# Antibody Fv mutations at the interface with a DUF6894 protein

The target is a DUF6894 family protein from Microvirga massiliensis.

Target sequence: MARFYFHLVGAHDVIPDKDGLEVGSLAETLAEVLKAIEELRRDNPSTSTEWRGWRLDVADQSGAVAFSINLDRFLQ

Starting Fv, numbered sequentially along each chain: VH: QVQLQQSGAEVKKPGESLKISCEASGYTFTSYWIGWVRQMPGKGLEWMGIIYPGDGDTRYSPPFQGQVTITADRSITTAYLEWSSLKASDTAMYYCARGDESGFLSFFGPWGQGTLVTVSS VL: DIQMTQSPDSLAVSLGERATINCESSQTLKNPYVNLYSLAWYQQKPGQPPKLLISWTSLRHSGVPDRFSGSGSGTSFTLTISSLQAEDVAVYYCQQAYSEPLTFGQGTRLEIK

Predicted structure:
């Protein structure tokens, strides 16, 4: 278990995750996050314009970003 | 707990039809892609194709396009792999596996136990 | 199609020693939306279905021992077992999920020396 932080980062704004989540498996958490984003895209096609220029940064407790997800165009 | 339970081993002759099954449980069947993977005796893994049971979107690897049919029945949470006319070269182990994320470009987490298909004259 | 080439085809490693398996893709696997490489590693023990060990080049799945690690970038990827155990005897496959058709490497058989 390790704590990870899920920050929303825009061109001029950052919405930090100050609390984080305890994660047992980053691989499985990433899969769930990508699945949730795809479902949001499928259910709400107009939301892609609201996400333009934004990303989700997944950071460890030191602040190092393990990976990022572009939110303006979900995986497809 | 996610489970993929495949139908039992089959012994068939060339020219016969066959439909093998993969019954899914422990998750929302319509929300994840299910793929089929062939493993010929002593050989590696070959991706055959994948289906999204929620809408029936189906993709095939080129060697298998037109050679097999992948379907799903949402009412019994089951995916199928079907041949209209088996060949001896279809002798292999066949696995179903669930995709782990949003698209057909998937990694495969849970796998079925495999269905051995033997086709001989 | 993206071709995935593993090396070696087989190897024998003494218990407790390091095993290294390589996988090379015919083109880059960098996913622009996640900024990670679309490469997974699977373990297949005799008589069993494959088991997903590592996704996105380096992310271990639940229940996978820490001795398994993945690395790589571009077209070159490595699975490392830092201290070989008897239960690690298996065939290991890499798999790309960058483009259709999805493709696996030919497999690397790992044995105890």
């Amino acid at each position: 278990m390790a704590r990870f932080y899920f920050h929303l980062v825009g061109a001029h704004d950052v919405i930090p995750d100050k609390d984080g989540l305890e994660v047992g498996s980053l691989a499985e958490t990433l899969a769930e996050v990508l699945k949730a984003i795809e479902e949001l895209r499928r259910d709400n096609p107009s939301t892609s314009t609201e996400w333009r220029g934004w990303r989700l940064d997944v950071a460890d407790q030191s602040g190092a970003v393990a990976f990022s997800i572009n939110l303006d165009r979900f995986l497809q | 707990q996610v489970q993929l339970q495949q139908s039992g081993a089959e012994v068939k002759k060339p020219g016969e039809s066959l439909k093998i099954s993969c019954e899914a449980s422990g998750y929302t069947f319509t929300s994840y892609w299910i793929g089929w993977v062939r493993q010929m005796p002593g050989k590696g893994l070959e991706w055959m194709g994948i289906i999204y049971p929620g809408d029936g979107d189906t993709r095939y690897s080129p060697p298998f396009q037109g050679q097999v049919t992948i379907t799903a029945d949402r009412s019994i949470t089951t995916a199928y792999l079907e041949w209209s006319s088996l060949k001896a070269s279809d002798t292999a182990m066949y696995y179903c596996a669930r995709g782990d994320e949003s698209g057909f470009l998937s990694f495969f987490g849970p796998w079925g136990q495999g269905t051995l298909v033997t086709v001989s004259s | 199609d993206i071709q995935m080439t593993q090396s070696p085809d087989s190897l024998a490693v003494s218990l407790g020693e390091r095993a290294t398996i390589n996988c090379e893709s015919s083109q880059t696997l960098k996913n622009p939306y996640v900024n990670l490489y679309s490469l997974a590693w699977y373990q297949q023990k005799p008589g069993q279905p494959p088991k997903l060990l590592i996704s996105w080049t380096s992310l271990r799945h639940s229940g996978v021992p820490d001795r398994f690690s993945g690395s790589g970038s571009g077209t070159s990827f490595t699975l490392t077992i830092s201290s070989l155990q008897a239960e690690d005897v298996a065939v290991y496959y890499c798999q790309q999920a960058y483009s259709e058709p999805l493709t696996f490497g030919q497999g690397t058989r790992l044995e105890i020396k």

All structures and changes in binding described here are computed, and none has been checked by experiment.

## The VH loops and CDR-L1

Q: What does VH S31N/S102W do to the starting design, the first template?

A: It is expected to reduce affinity sharply. Both serines lightly brush a target helix, VH Ser31 at Lys35 and Glu39, VH Ser102 at Leu34 and Glu38. Tryptophan may be too bulky here, but the mutant cannot be placed reliably, and neither mutation is isolated.

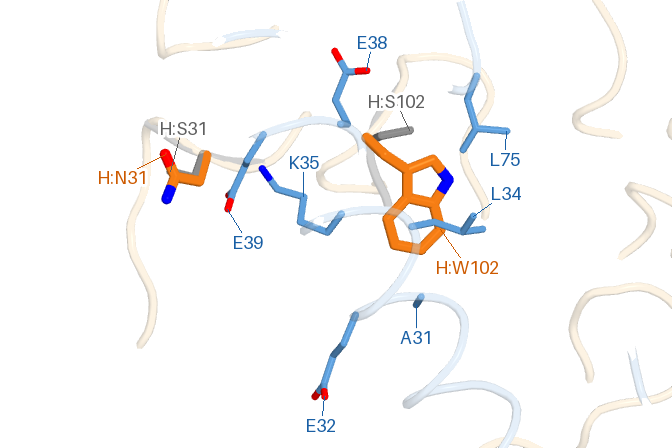
VH S31N/S102W overlaid on the template pose near target Leu34, Lys35, Glu38 and Glu39, with old side chains gray, new ones orange and target residues blue. The close-ups each come from a single predicted structure, whose polar contacts are dashed; only those that persist from model to model count as bonds in the text.

Q: How does VL P32D fare?

A: Predicted affinity is essentially unchanged, and the template stays. Proline grazes target Asn70, whereas aspartate makes a backbone hydrogen bond to it. Elsewhere, gains and losses may cancel: VL Tyr33 gains a hydrogen bond to target Glu38, while VL Val34 leaves target Leu30.

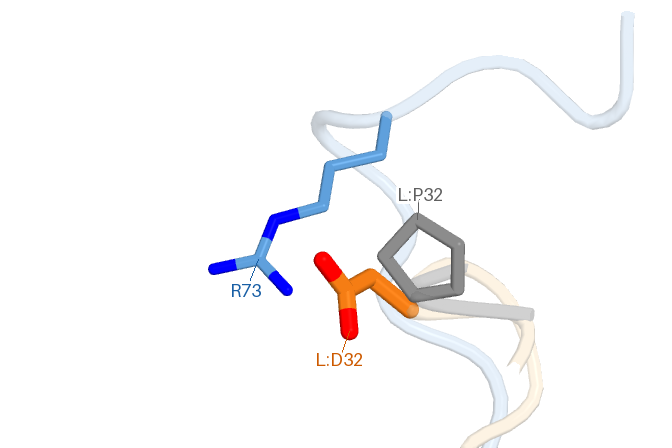
VL P32D beside target Arg73.

Q: What follows from VH Y52M/D55N?

A: A large reduction in affinity is expected. In the template, VH Tyr52 rests against target Arg42 and VH Asp55 forms a salt bridge with it. Removing both ring and charge plausibly loosens that hold, although no dependable pose confirms it.

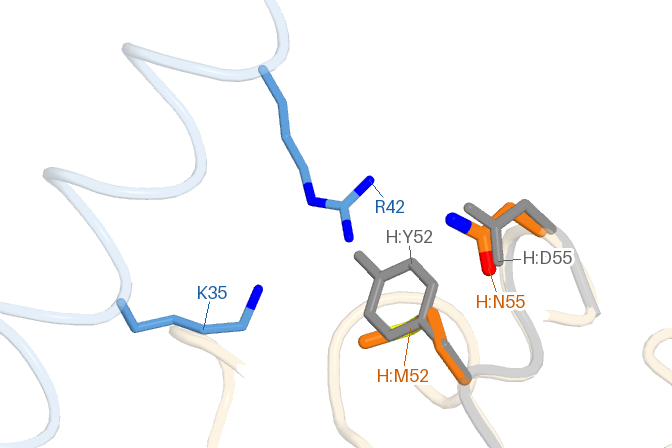
VH Y52M/D55N overlaid on the template pose near target Lys35 and Arg42.

Q: What happens with VH G103F plus VL Y33E?

A: The pair is expected to reduce affinity greatly, leaving the pose uncertain. VH Gly103 has no lasting target contact, while VL Tyr33 bonds backbone to backbone with target Asn70 and lies against Arg73. Lost aromatic packing or a distorted CDR-H3 could be responsible.

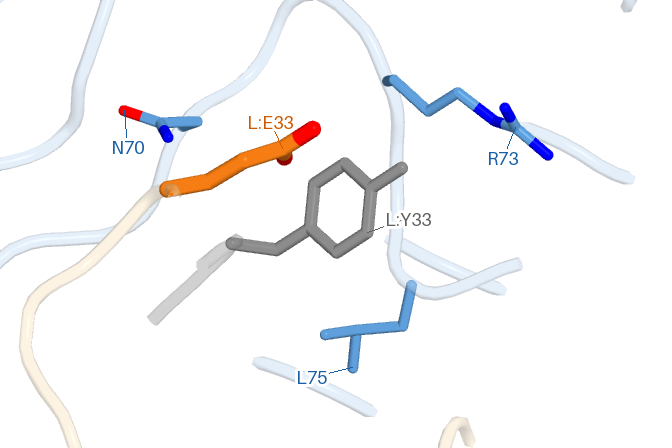
VL Y33E overlaid on the template pose near target Asn70, Arg73 and Leu75.

Q: And VH S31K with VL Y33W?

A: This mutant is expected to reduce affinity. Lysine, like serine, only skims target Lys35 and Glu39. Tryptophan retains the contacts with target Asn70 and Arg73 and adds Phe74, so the contacts do not explain the loss.

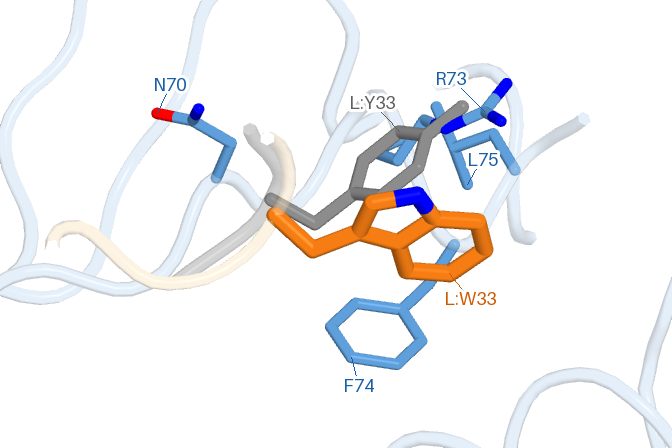
VL Y33W with target Asn70, Arg73, Phe74 and Leu75.

Q: How does VL Y33Q/H61Y compare with the template?

A: Modeled affinity is greatly reduced, and no reliable pose emerges. Glutamine removes the ring lying against target Arg73, while tyrosine enlarges a side chain already touching target Ala27 and Glu28. Either could disturb the fit.

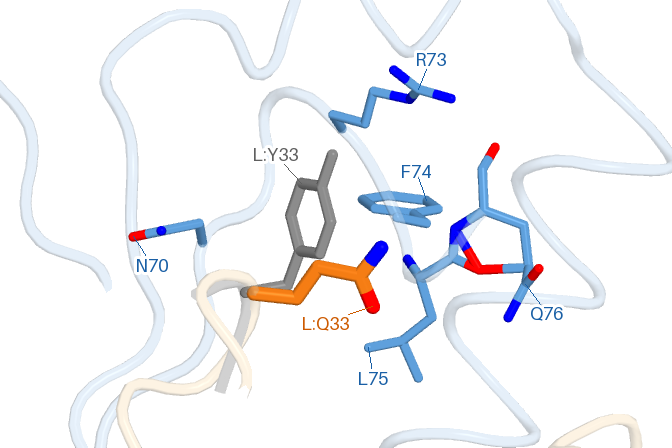
VL Y33Q overlaid on the template pose near target Asn70 and Arg73 through Gln76.

## CDR-H3 and the flanks of CDR-L1

Q: What does VH E101Y with VL P32D do?

A: It is expected to enhance affinity and becomes the template. Tyrosine meets target Ala31 and Leu34 as glutamate did, but a ring probably suits this nonpolar patch better than a charge. VL Asp32 grazes target Arg73, and VL Asn35 gains contacts with target Phe67 and the Ser68 backbone. Since P32D alone is neutral, E101Y likely supplies the gain, possibly with help from the aspartate.

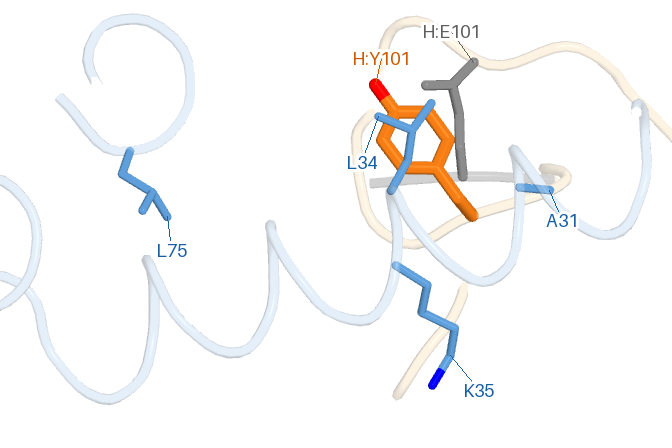
VH E101Y with target Ala31, Leu34, Lys35 and Leu75.

Q: What is the effect of VL K30E?

A: Enhanced affinity is expected, and the mutation is carried forward. Neither residue touches the target steadily, yet VH Leu105 now reaches target Leu75, VL Asp32 settles against target Arg73, and VL Tyr33 hydrogen-bonds to target Glu38. The effect appears indirect, perhaps because a more negative loop suits Arg73.

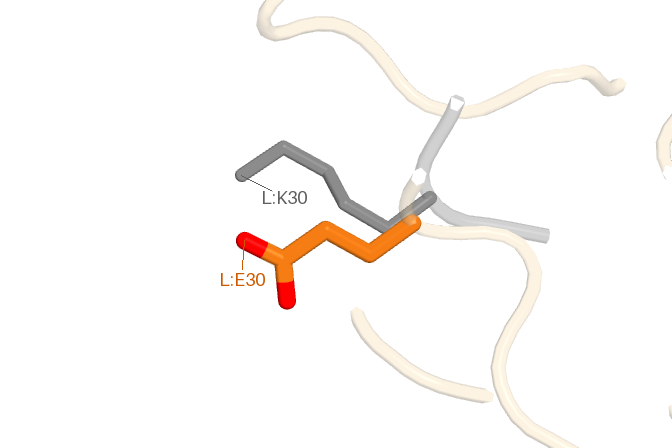
VL K30E, with no target residue close enough to draw.

Q: What about VH F104P with VL Y37D?

A: Together they are expected to enhance affinity, and both join the template. Phenylalanine's faint contact with target Gln76 disappears, and VL position 37 has no steady contact before or after. VL Trp56 gains target Leu75 and VL Leu59 gains target Leu30, suggesting better seating of the loops, though neither mutation can be credited alone.

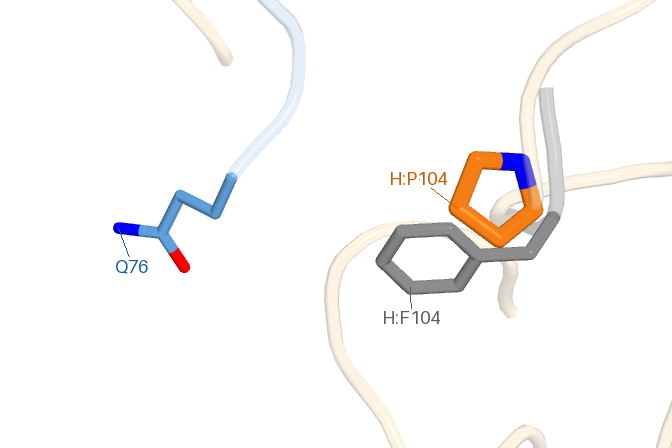
VH F104P beside target Gln76.

## The aromatic contacts and target Arg73

Q: How does VH Y32K with VL Y33H fare?

A: It is expected to reduce affinity severely. VH position 32 loses its packing against target Lys35. In this template, VL Tyr33 nestles among target Leu34, Arg41, Ile69, Arg73, Phe74 and Leu75, hydrogen-bonding to Glu38 and Arg41. The smaller histidine keeps only Arg73, Phe74 and the Asn70 backbone bond, apparently falling short of the helix.

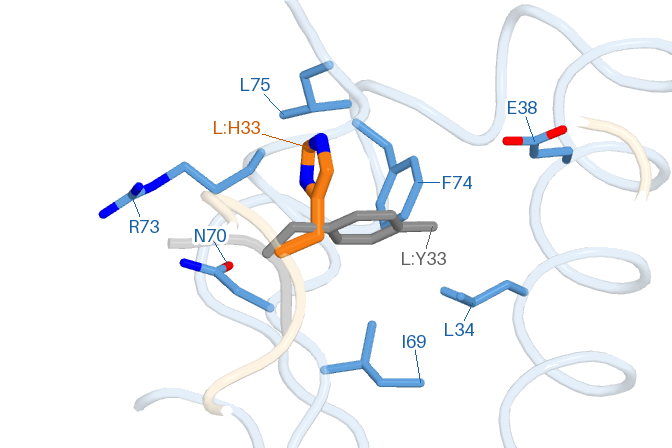
VL Y33H among target Leu34, Glu38, Ile69, Asn70 and Arg73 through Leu75.

Q: What comes of VH Y101S with VL Y98R?

A: Reduced affinity is predicted. Serine gives up the ring's packing against target Leu34 and Leu75 and merely brushes Lys35, while arginine loses a faint contact with target Gln76. Uncovering the leucines is a plausible cause, but the added charge may also matter.

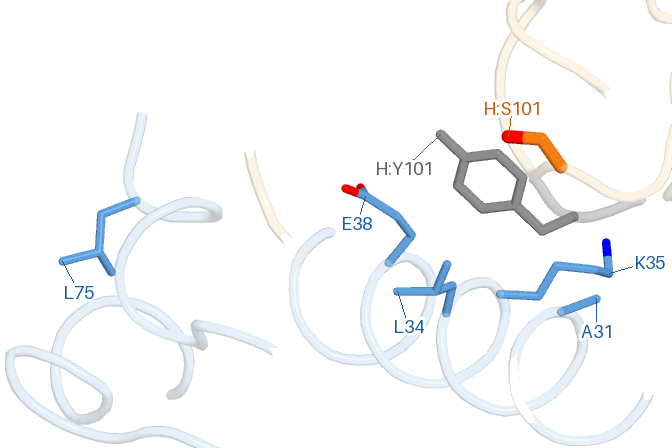
VH Y101S with target Ala31, Leu34, Lys35, Glu38 and Leu75.

Q: What does VL D32Y do?

A: This mutation is expected to reduce affinity sharply. Aspartate forms a salt bridge with target Arg73 and a backbone hydrogen bond to Asn70. Tyrosine loses both, though it still lies against Arg73 and makes a backbone bond to it. VH Leu105 also leaves target Leu75 and Gln76, so the charge pair may steady neighboring contacts.

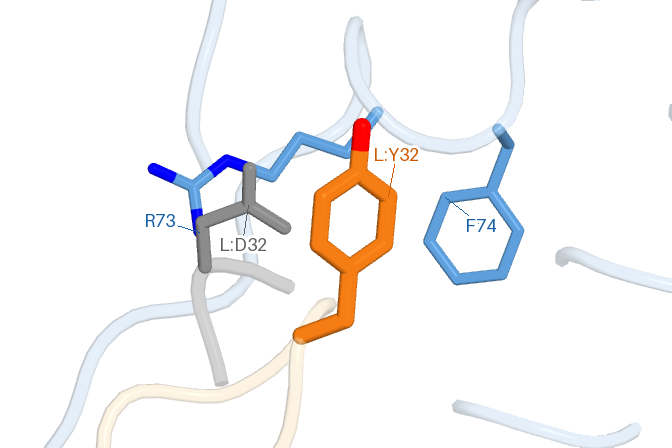
VL D32Y beside target Arg73 and Phe74.

Q: And VH Y52M with VL D32E?

A: A reduction in affinity is expected. Methionine drops a marginal contact with target Arg42. Glutamate keeps the charge and still touches target Arg73, but lacks the salt bridge and the Asn70 bond, suggesting that length matters too.

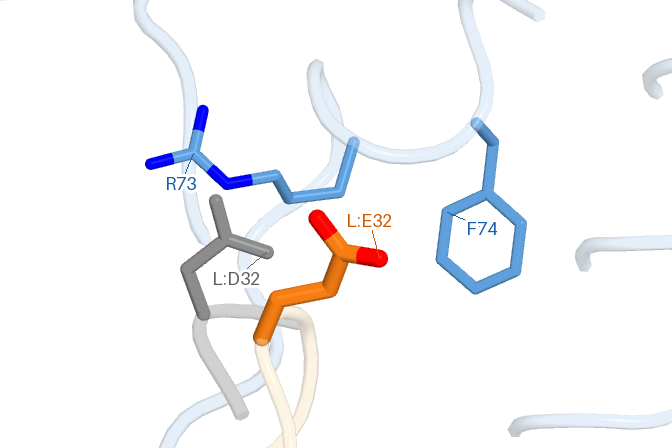
VL D32E beside target Arg73 and Phe74.

## The CDR-L2 edge

Q: What is the effect of VL S62D?

A: Affinity is expected to hold about level, so the template keeps serine. Aspartate preserves the backbone hydrogen bond to target Glu28 but loses the side-chain one. VL His61 gains packing and a hydrogen bond with Glu28, which may compensate.

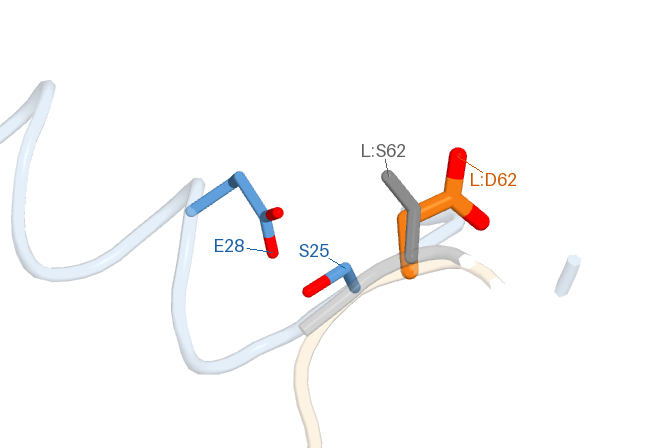
VL S62D with target Ser25 and Glu28.

## CDR-L1 along the target strand

Q: How does VH S31T with VL D32T compare?

A: The pair is expected to reduce affinity greatly. VH Thr31 gains a hydrogen bond to target Lys35 and packing against Glu39, but VL Thr32 loses the salt bridge to target Arg73 and only grazes Asn70. The pose shifts, and the new VH contacts apparently cannot offset the losses.

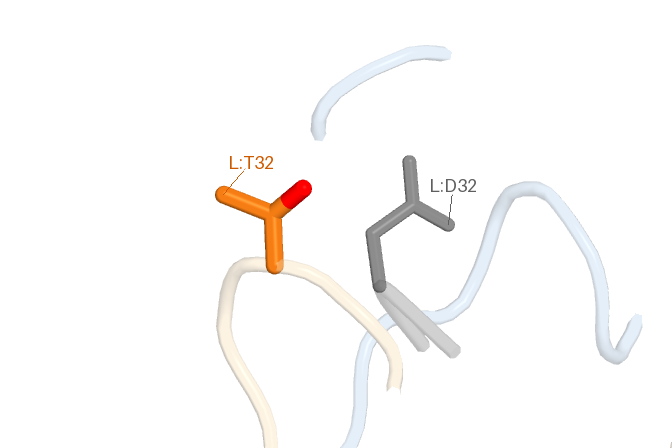
VL D32T, with the template overlaid on the new pose and no target residue close enough to draw.

Q: What happens with VL D32N/Y33G?

A: Predicted affinity is steeply reduced. Asparagine touches target Asn70 but has no charge to pair with Arg73, and glycine keeps none of tyrosine's contacts. The binder shifts position, consistent with losing an anchor.

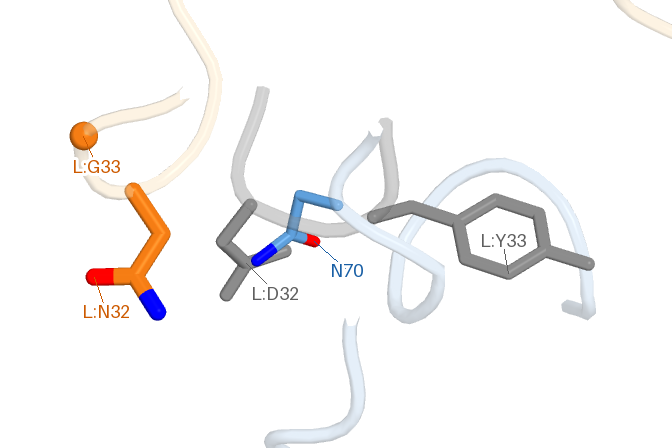
VL D32N/Y33G near target Asn70, with the template overlaid on the new pose.

Q: What follows from VL Y33I/Y98R?

A: It is expected to reduce affinity. Isoleucine holds target Asn70, Arg73 and Phe74 but loses Ile69, Leu75 and all contact with the helix, while arginine no longer brushes target Gln76. A branched aliphatic group seems a poor substitute for the longer ring of VL Tyr33, although Y98R may contribute.

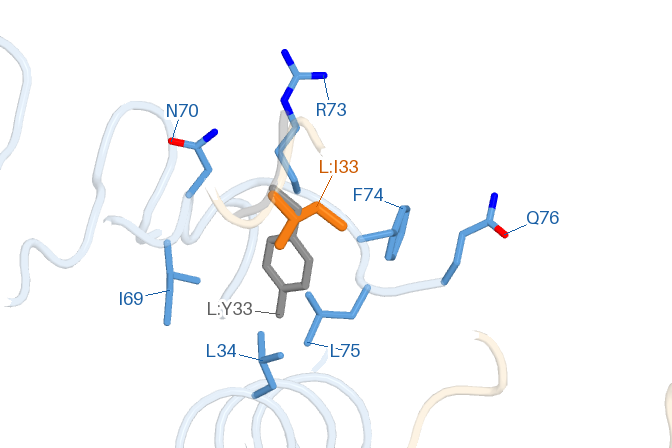
VL Y33I among target Leu34, Ile69, Asn70 and Arg73 through Gln76.

Q: How does VL Y33F/N35Y fare?

A: A large reduction in affinity is expected. Phenylalanine keeps most of the packing but, lacking a hydroxyl, loses the hydrogen bonds to target Glu38 and Arg41. VL Tyr35 retains backbone pairing with target Ser68 and gains Asn70, yet gives up Phe67 and asparagine's side-chain bond to the Ser68 backbone. Either loss could account for the result.

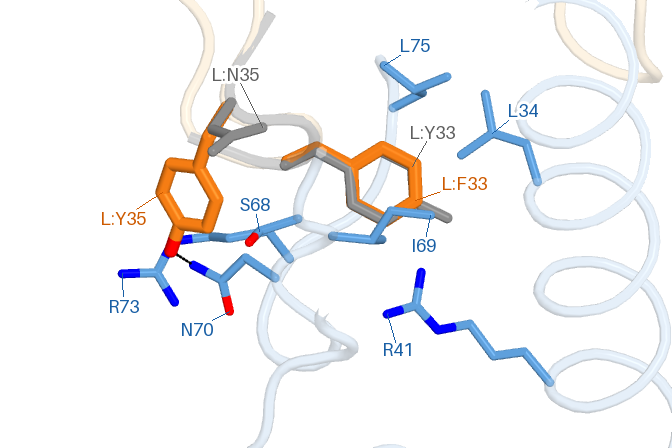
VL Y33F/N35Y with target Leu34, Arg41, Ser68, Asn70, Arg73 and Leu75.

## The whole interface

The best design carries VH E101Y/F104P and VL K30E/P32D/Y37D, which together are expected to enhance affinity greatly over the start.

Final sequence: VH: QVQLQQSGAEVKKPGESLKISCEASGYTFTSYWIGWVRQMPGKGLEWMGIIYPGDGDTRYSPPFQGQVTITADRSITTAYLEWSSLKASDTAMYYCARGDYSGPLSFFGPWGQGTLVTVSS VL: DIQMTQSPDSLAVSLGERATINCESSQTLENDYVNLDSLAWYQQKPGQPPKLLISWTSLRHSGVPDRFSGSGSGTSFTLTISSLQAEDVAVYYCQQAYSEPLTFGQGTRLEIK

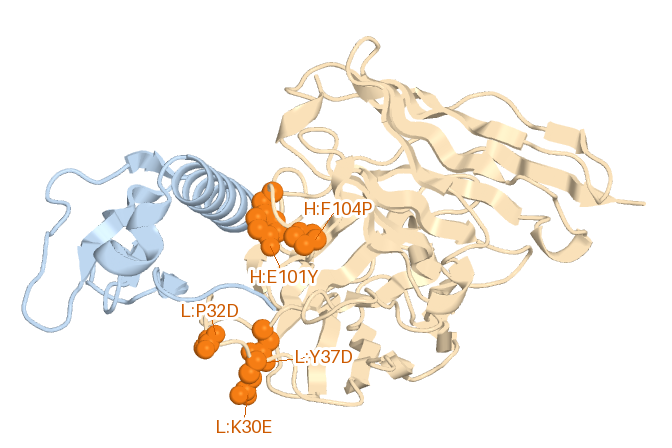
The final complex, with the target pale blue, the binder pale orange and the mutated side chains as orange spheres.

The predictions favor an interface centered on CDR-L1. It has a short acidic side chain at VL 32 to pair with target Arg73, tyrosine at VL 33 to pack between helix and loop while bonding to target Glu38 and Arg41, and asparagine at VL 35 along target Phe67 and Ser68. Around these, aromatic or aliphatic residues (VH Tyr101 and Leu105, VL Val34, Trp56 and Leu59) cover target Leu30, Leu34 and Leu75. Glutamate is preferred to lysine at VL 30 despite making no steady contact, and VL 62 tolerates serine or aspartate.

The models argue against replacing VL Asp32 or Tyr33, shrinking VH Tyr101, or adding bulky rings at VH 102 and 103. Apart from VL D32Y, these cautions rest on paired mutations and are less certain for any single position.